Mutating a minibinder against a DUF6129 domain-containing protein

The target is a DUF6129 domain-containing protein from Pseudomonadota, possibly just one domain of it.

Target sequence: MIAEDTLAKVVAQVDSVGLGEATITALRQAWPGVHFTYCSEDEVPARLKPVADGRDFGVYLVSGAEHCVAFTDHLEAATGLVLAARSEED

Starting binder sequence: SFPYVFKGPLARIINKVKKKPSEETYKEAVDDLVEAFREYLKEEGIDISDEEEYQEALNGFKILAKYIMDNYGFSEENKRKVFEELEKVQ

All structures and changes in binding described here are predicted, and none has been measured.

Step 1. The binder receives p.Phe6Ala/p.Asn15Lys. Phe6, in its N-terminal loop, makes a backbone hydrogen bond with target Val69, while Asn15 in helix 1 only grazes target Glu66. The variant scores above the starting design and becomes the template, the design on which further mutations are made. Ala6 keeps the bond, which needs no side chain, and Lys15 has no lasting contact. Binder Ile63 now reaches target Glu43, but the contacts do not clearly explain the gain.

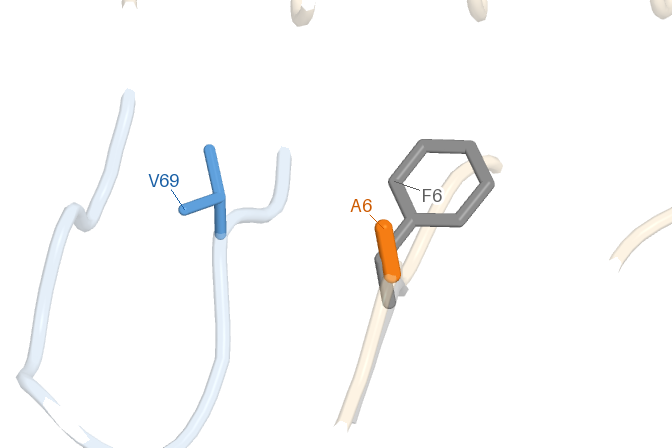
Close-up of p.Phe6Ala beside target Val69, with the old side chain gray, the new one orange and target residues blue. Dashes in these pictures mark polar contacts in a single prediction; some don't hold up in repeat predictions, and the text doesn't count them.

Step 2. The mutation p.Phe2Asn replaces a loop aromatic lying against target Leu48, Phe71, Thr72 and Asp73. It scores below the template. Asn2 retains only Phe71, and the backbone bond from binder Gly8 to target His67 disappears. A small polar amide probably covers this partly hydrophobic surface less well than a ring.

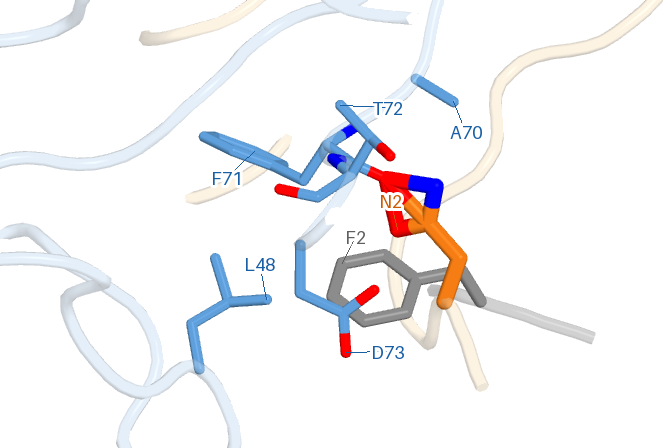
Position 2 in p.Phe2Asn, with target Leu48, Phe71, Thr72 and Asp73.

Step 3. In p.Asn59Asp/p.Ile63Pro/p.Ile68Val, all the changes fall in helix 3. Ile63 sits among target Cys39, Glu43, Val44, Phe71 and Val82; Asn59 brushes Glu43, and Ile68 brushes Val69. The result is far below the template. Val68 settles against Val69, but Pro63 holds only Phe71, and Asp59 lies near the target's acidic Asp42 and Glu43. Lost packing, a distorted helix and charge repulsion could each contribute.

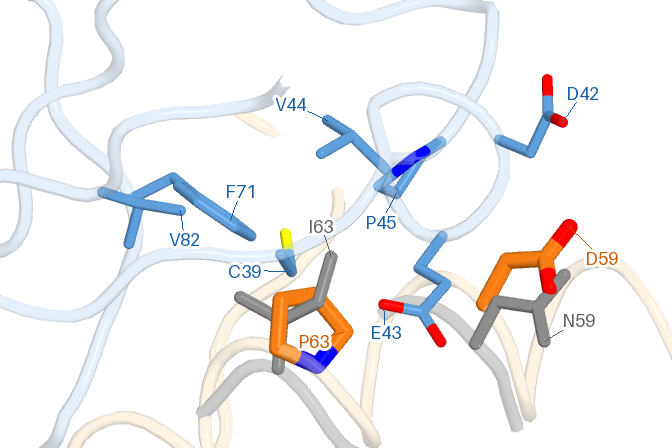
The p.Ile63Pro and p.Asn59Asp sites, with target Cys39, Asp42, Glu43, Val44, Phe71 and Val82.

Step 4. Next comes p.Phe2Trp/p.Lys7Leu/p.Ile14Trp. Phe2 covers the target patch around Leu48 and Phe71, Lys7 leans on target Cys68, and Ile14 in helix 1 skims Val69. This scores below the template. Trp2 trades Thr72 and Asp73 for Pro45 and Arg47, Leu7 bonds to the His67 backbone, and Trp14 finds no stable partner. Binder Tyr4 leaves target Pro45 and Phe71, so the larger indole may be displacing its neighbor.

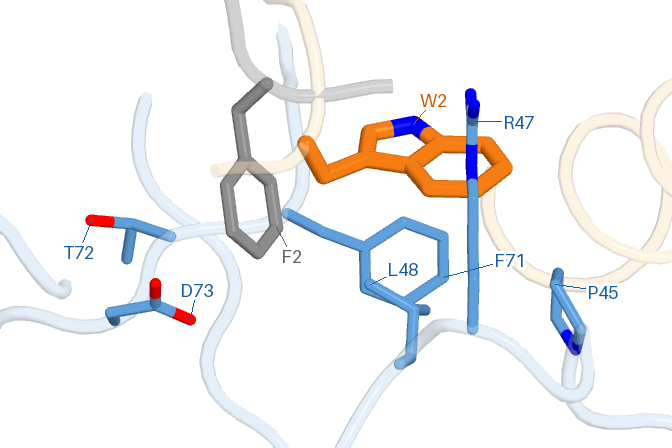
Close-up of p.Phe2Trp among target Pro45, Arg47, Leu48, Phe71, Thr72 and Asp73.

Step 5. With p.Phe2Asn/p.Lys7Asn, the loop gives up both the ring over target Leu48 and Phe71 and the lysine against Cys68. The pair scores far below the template. Asn2 hydrogen-bonds to the Phe71 backbone, and Asn7 hardly reaches His67 and Cys68. Binder Leu10 and Tyr72 also lose target Val69 and His35, respectively. A polar bond seems a poor exchange for the ring's packing.

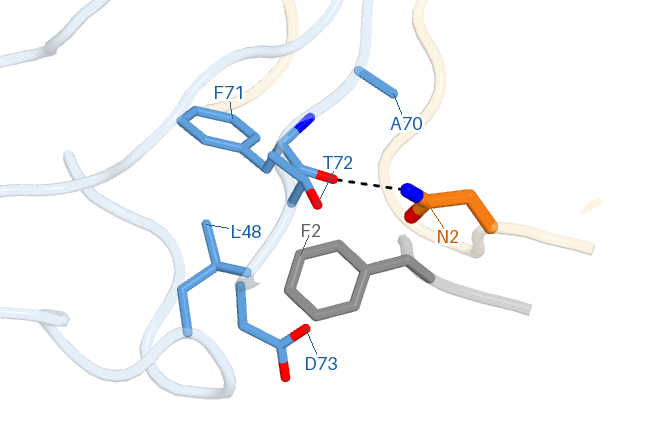
The p.Phe2Asn site, shown with target Leu48, Ala70, Phe71, Thr72 and Asp73.

Step 6. The mutation p.Asn59Lys alters a helix 3 residue that only brushes target Glu43. It scores above the template and is carried forward. Lys59 hydrogen-bonds to the backbone of target Asp42 and lies along Glu43 and Pro45, while binder Glu56 gains a bond to the Ala46 backbone. A long, positive side chain plausibly suits this acidic edge, which fits the poor showing of the Asp59 combination.

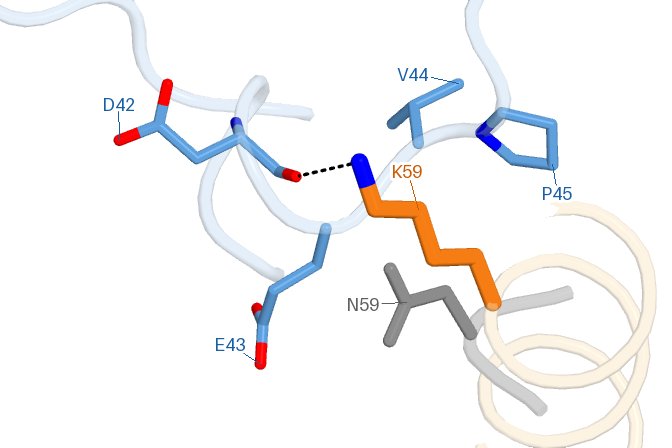
Close-up of p.Asn59Lys near target Asp42, Glu43, Val44 and Pro45.

Step 7. In p.Leu10Lys/p.Glu56Leu, Leu10 of helix 1 starts against target Val69, and Glu56 of helix 3 against Pro45 and Ala46, bonded to the latter's backbone. The variant falls far below the template. Lys10 makes no consistent contact, and Leu56 touches Pro45 and Arg47 but has no polar group to keep the bond. Either loss could be responsible, and a new salt bridge from binder Lys18 to target Glu66 does not compensate.

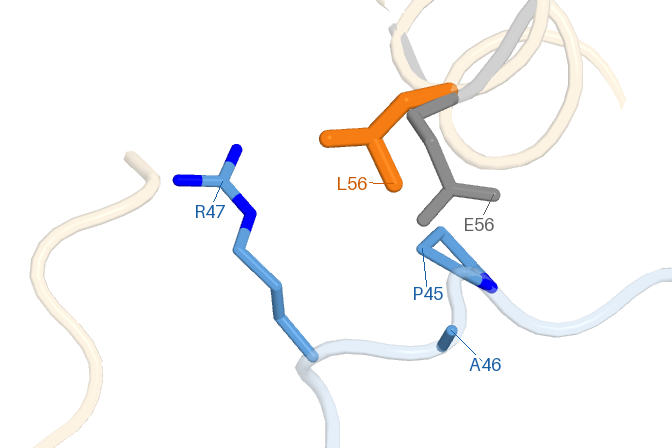
Position 56 in p.Glu56Leu, with target Pro45, Ala46 and Arg47.

Step 8. The combination p.Lys7Asn/p.Phe61His/p.Asn78Leu changes a loop residue now only skimming target His67, Cys68 and Val69, along with residues in helices 3 and 4 that have no regular target contact. It scores above the template and replaces it. Asn7 remains peripheral, and neither His61 nor Leu78 engages the target. The contacts offer no explanation; an effect within the binder's own fold is possible.

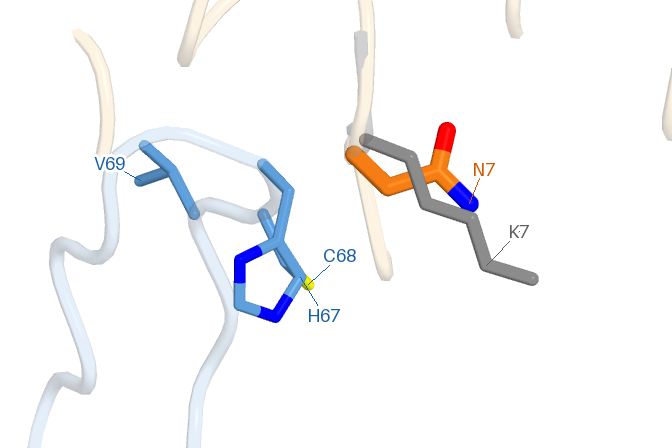
Close-up of p.Lys7Asn beside target His67, Cys68 and Val69.

Step 9. The mutation p.Ile63Lys changes the helix 3 residue nestled among target Cys39, Val44, Phe71 and Val82. It scores far below the template, and the binder can no longer be placed reliably on the target. The likely cost is burying a charge in a hydrophobic pocket.

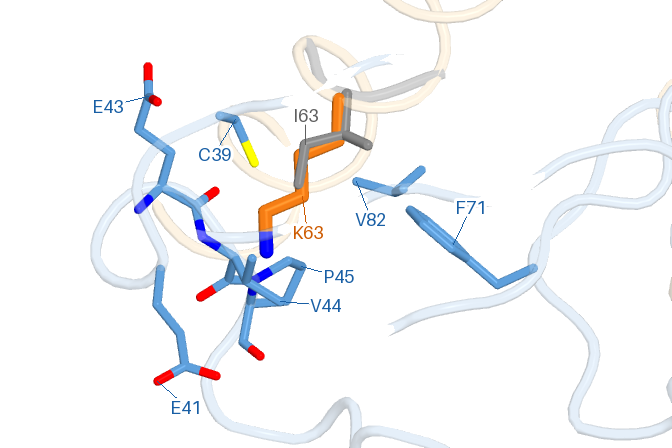
The p.Ile63Lys variant overlaid on the template's pose, with target Cys39, Val44, Phe71 and Val82 among the residues drawn.

Step 10. In p.Phe2Met/p.Glu56Lys, the residues replaced are the ring over target Leu48 and Phe71 and the glutamate now bonded to the backbones of Ala46 and Arg47. The score drops below the template's. Met2 has no persistent contact, and Lys56 puts a positive charge beside target Arg47. Both lost packing and repulsion are plausible causes.

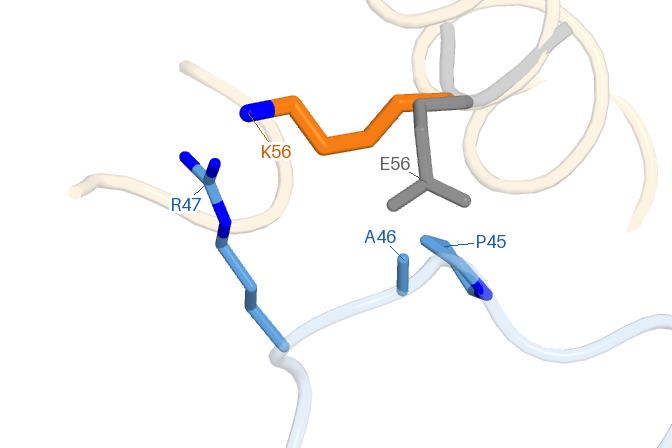
The p.Glu56Lys site, with target Pro45, Ala46 and Arg47.

Step 11. Here p.Ile63Val/p.Tyr72Gly shortens the residue in the Cys39 pocket and removes a ring, just past helix 3, that rests on target His35. This scores below the template. Val63 keeps Val44, Phe71 and Val82 but falls short of Cys39, and Gly72 lets go of His35. Each change probably leaves some target surface uncovered.

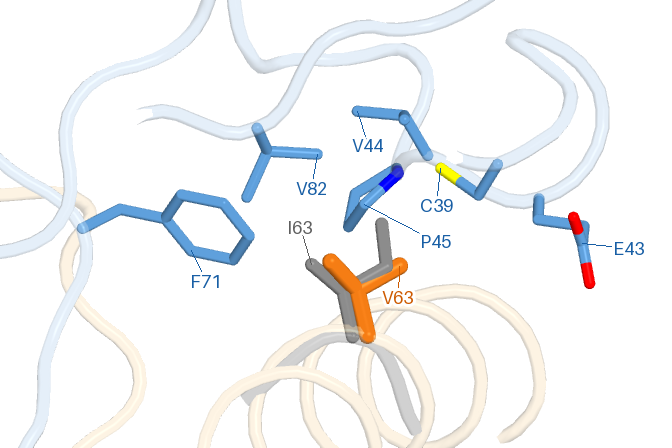
Close-up of p.Ile63Val among target Cys39, Val44, Phe71 and Val82.

Step 12. Now p.Ile63Pro is made alone, again at the pocket lined by target Cys39, Val44, Phe71 and Val82. It lands far below the template, with no dependable binding arrangement predicted. Proline lacks the amide hydrogen a helix needs and probably fills the pocket poorly, so it may account for much of the loss in step 3.

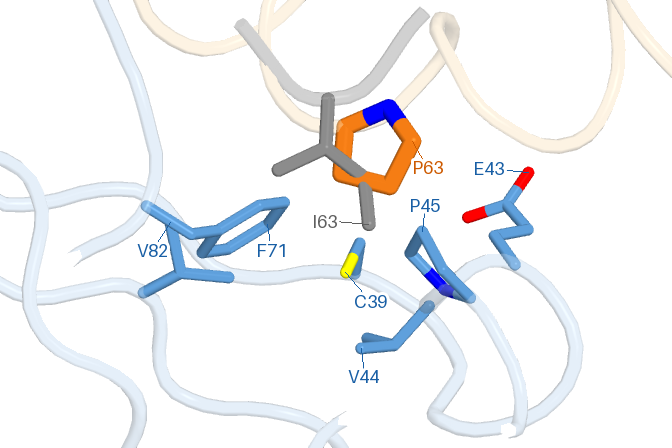
Position 63 in p.Ile63Pro, with target Cys39, Glu43, Val44, Pro45, Phe71 and Val82.

Step 13. In p.Phe2Met/p.Asn7Met/p.Leu64Ile, Phe2 starts on the target's Leu48 patch, Asn7 near Cys68 and Val69, and Leu64 of helix 3 against Val62, Val69, Ala70 and Phe71. The variant scores below the template. Ile64 keeps the same partners and Met7 stays marginal, while Met2 just grazes Leu48. Losing the ring is the most visible cause, though it is not isolated.

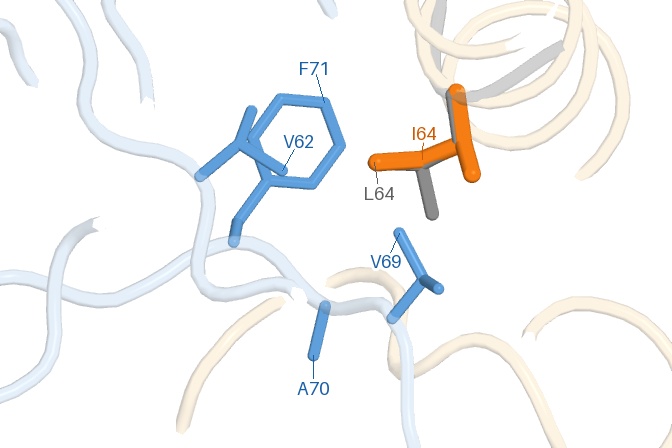
Close-up of p.Leu64Ile against target Val62, Val69, Ala70 and Phe71.

Step 14. The pair p.Val5Phe/p.Ile63Leu changes a loop residue touching target Ala70 and the occupant of the Cys39 pocket. It scores above the template and takes its place. Leu63 preserves the pocket contacts, and Phe5 spreads over target Pro45, Arg47, Leu48 and Phe71. The binder's loop rearranges: Phe2 gives up Leu48 and Phe71, Pro3 meets Ala70, and Tyr4 meets Arg47 and Leu48. Broader aromatic coverage may help, as may leucine's greater helix propensity, but the two cannot be separated.

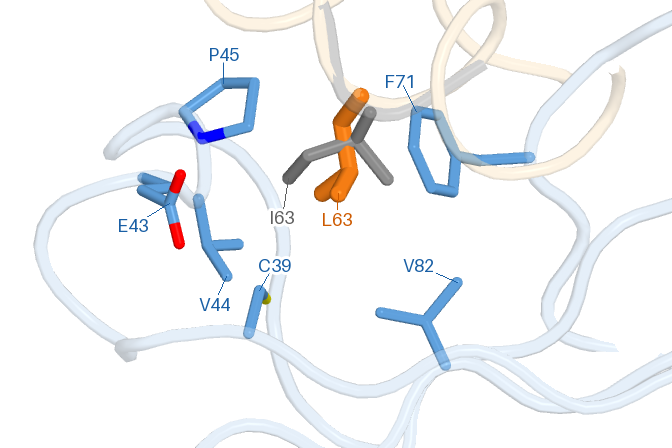
The p.Ile63Leu site, with target Cys39, Val44, Phe71 and Val82.

Step 15. In p.Gly8Tyr/p.Ile14Leu/p.Leu64Val, helix 1 residues Gly8 and Ile14 lie at the fringe of target His67 to Val69, while Leu64 spans Val62, Val69, Ala70 and Phe71. The outcome is far below the template. Tyr8 remains marginal, Leu14 has no firm contact, and Val64 loses Val62 and Ala70. Binder Asn7 also loses a backbone bond to target Val69. Valine may be too short here, and a ring at position 8 may disturb the nearby loop.

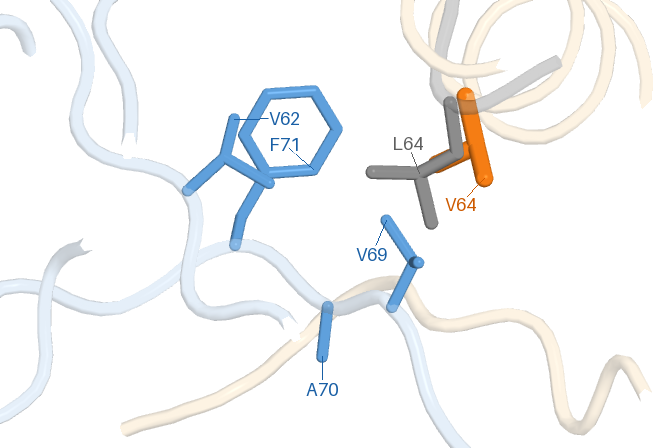
Position 64 in p.Leu64Val, with target Val62, Val69, Ala70 and Phe71.

Step 16. The mutations p.Lys15Arg/p.Asp70Gln replace a lysine just within reach of target Glu66 and a helix 3 aspartate hydrogen-bonded to Thr37. The variant scores about level with the template, which is retained. Arg15 bonds to the Glu66 backbone. Gln70 still touches Thr37 but bonds instead to Arg28 and the Tyr38 backbone, and binder Tyr67 loses its bond to target Gly80. These polar exchanges appear to cancel out.

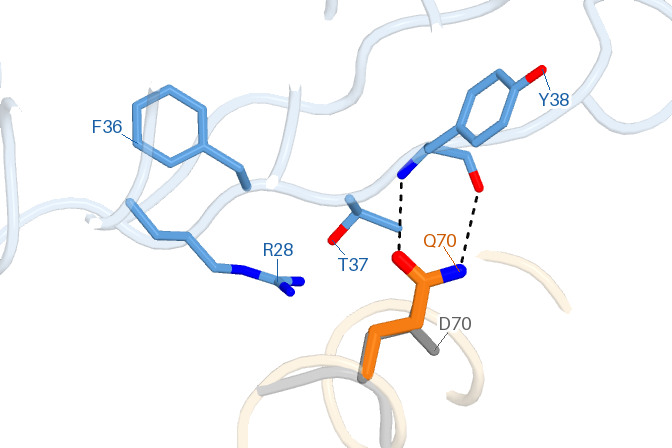
Close-up of p.Asp70Gln near target Arg28, Phe36, Thr37 and Tyr38.

Step 17. At the end of helix 3, p.Asn71Pro replaces a residue that rests on target His35 and hydrogen-bonds to the Phe36 backbone. It scores far below the template. Pro71 loses both interactions and touches Arg28 instead, while the binder's distant Pro3 and Tyr4 shift. Proline cannot supply the bond to the target strand and probably distorts the helix too.

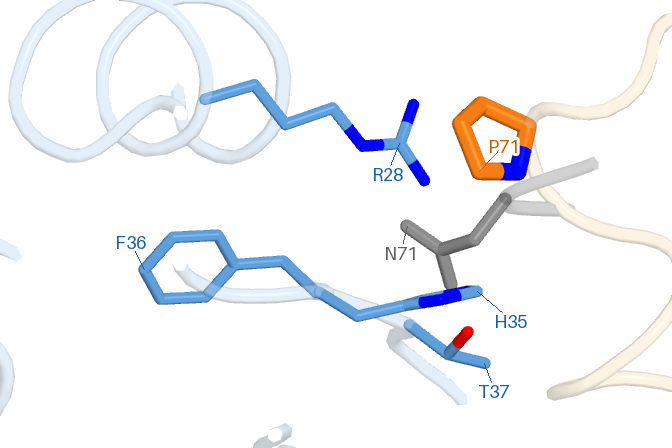
The p.Asn71Pro site, with target Arg28, His35, Phe36 and Thr37.

Step 18. In p.Ala6Leu/p.Tyr67Met, Ala6 begins in slight contact with target Cys68 to Ala70. Tyr67 of helix 3 lies against target His35, Thr37, Val62 and Gly80, hydrogen-bonding to His35, Thr79 and the Gly80 backbone. Together the mutations score far below the template. Met67 keeps the packing and adds Leu81, but makes none of those bonds, suggesting that the tyrosine hydroxyl matters. However, Leu6 bonds to the Val69 backbone and binder Phe5 loses target Pro45 and Arg47, so a loop shift may share the blame.

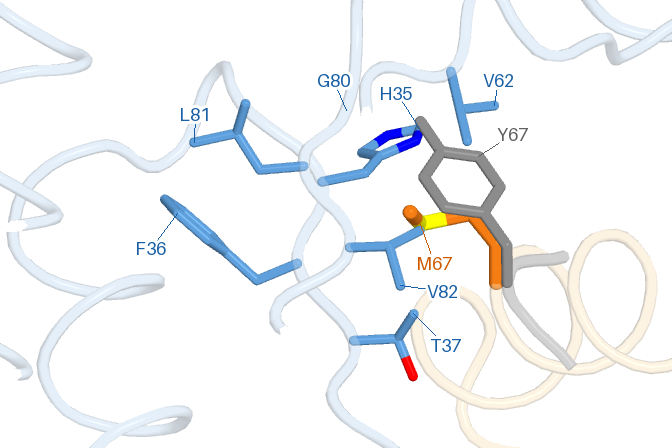
Close-up of p.Tyr67Met among target His35, Thr37, Val62, Gly80 and Leu81.

Step 19. The mutation p.Glu53Phe replaces a helix 3 glutamate that forms a salt bridge with target Arg47. The score falls far below the template's. Phe53 lies against Arg47 without balancing its charge, and binder Tyr4 loses its own contact with that arginine. An acid seems to suit this position much better than a ring.

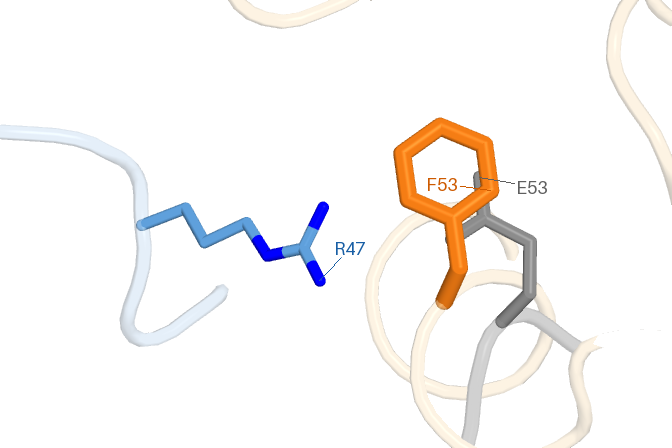
Position 53 in p.Glu53Phe, beside target Arg47.

The best design is the template from step 14, carrying p.Val5Phe/p.Phe6Ala/p.Lys7Asn/p.Asn15Lys/p.Asn59Lys/p.Phe61His/p.Ile63Leu/p.Asn78Leu. It scores far above the starting design, and its interface is predicted with confidence.

Final binder sequence: SFPYFANGPLARIIKKVKKKPSEETYKEAVDDLVEAFREYLKEEGIDISDEEEYQEALKGHKLLAKYIMDNYGFSEELKRKVFEELEKVQ

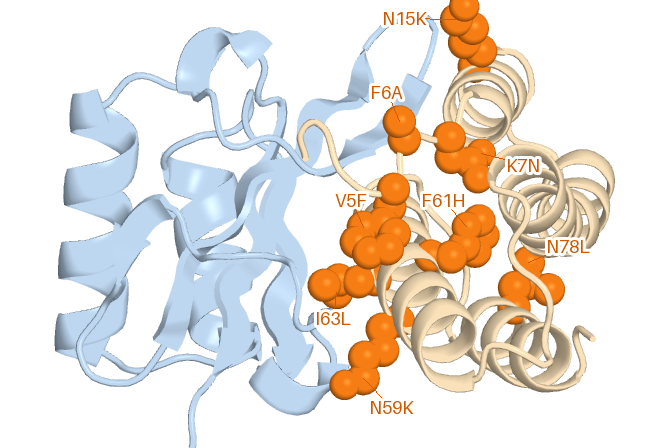
The final complex, with the target pale blue, the binder pale orange and side chains that differ from the start as orange spheres.

The predictions favor a binder whose helix 3 presents a hydrophobic center with polar contacts at either end. Position 63 suits leucine or isoleucine in the pocket of target Cys39, Val44, Phe71 and Val82, and Leu64 covers the adjoining Val62 and Val69. At one end, binder Glu53 and Glu56 pair with target Arg47, and Lys59 reaches the acidic edge at Asp42. At the other, binder Tyr67, Asp70, Asn71 and Tyr72 combine packing and hydrogen bonds around target His35 to Thr37.

The binder's N-terminal loop adds aromatic cover over target Leu48 and Phe71, first through Phe2 and finally through Phe5 and Tyr4. It also makes backbone bonds to target Val69 and Phe71, with binder Leu10 resting on Val69.

The clearest things to avoid are lysine at binder position 63, proline at 63 or 71, and loss of the acid at 53. Variants that shorten 63 or 64, remove the hydroxyl at 67 or replace the acid at 56 are also predicted to bind less well, though each carries other mutations.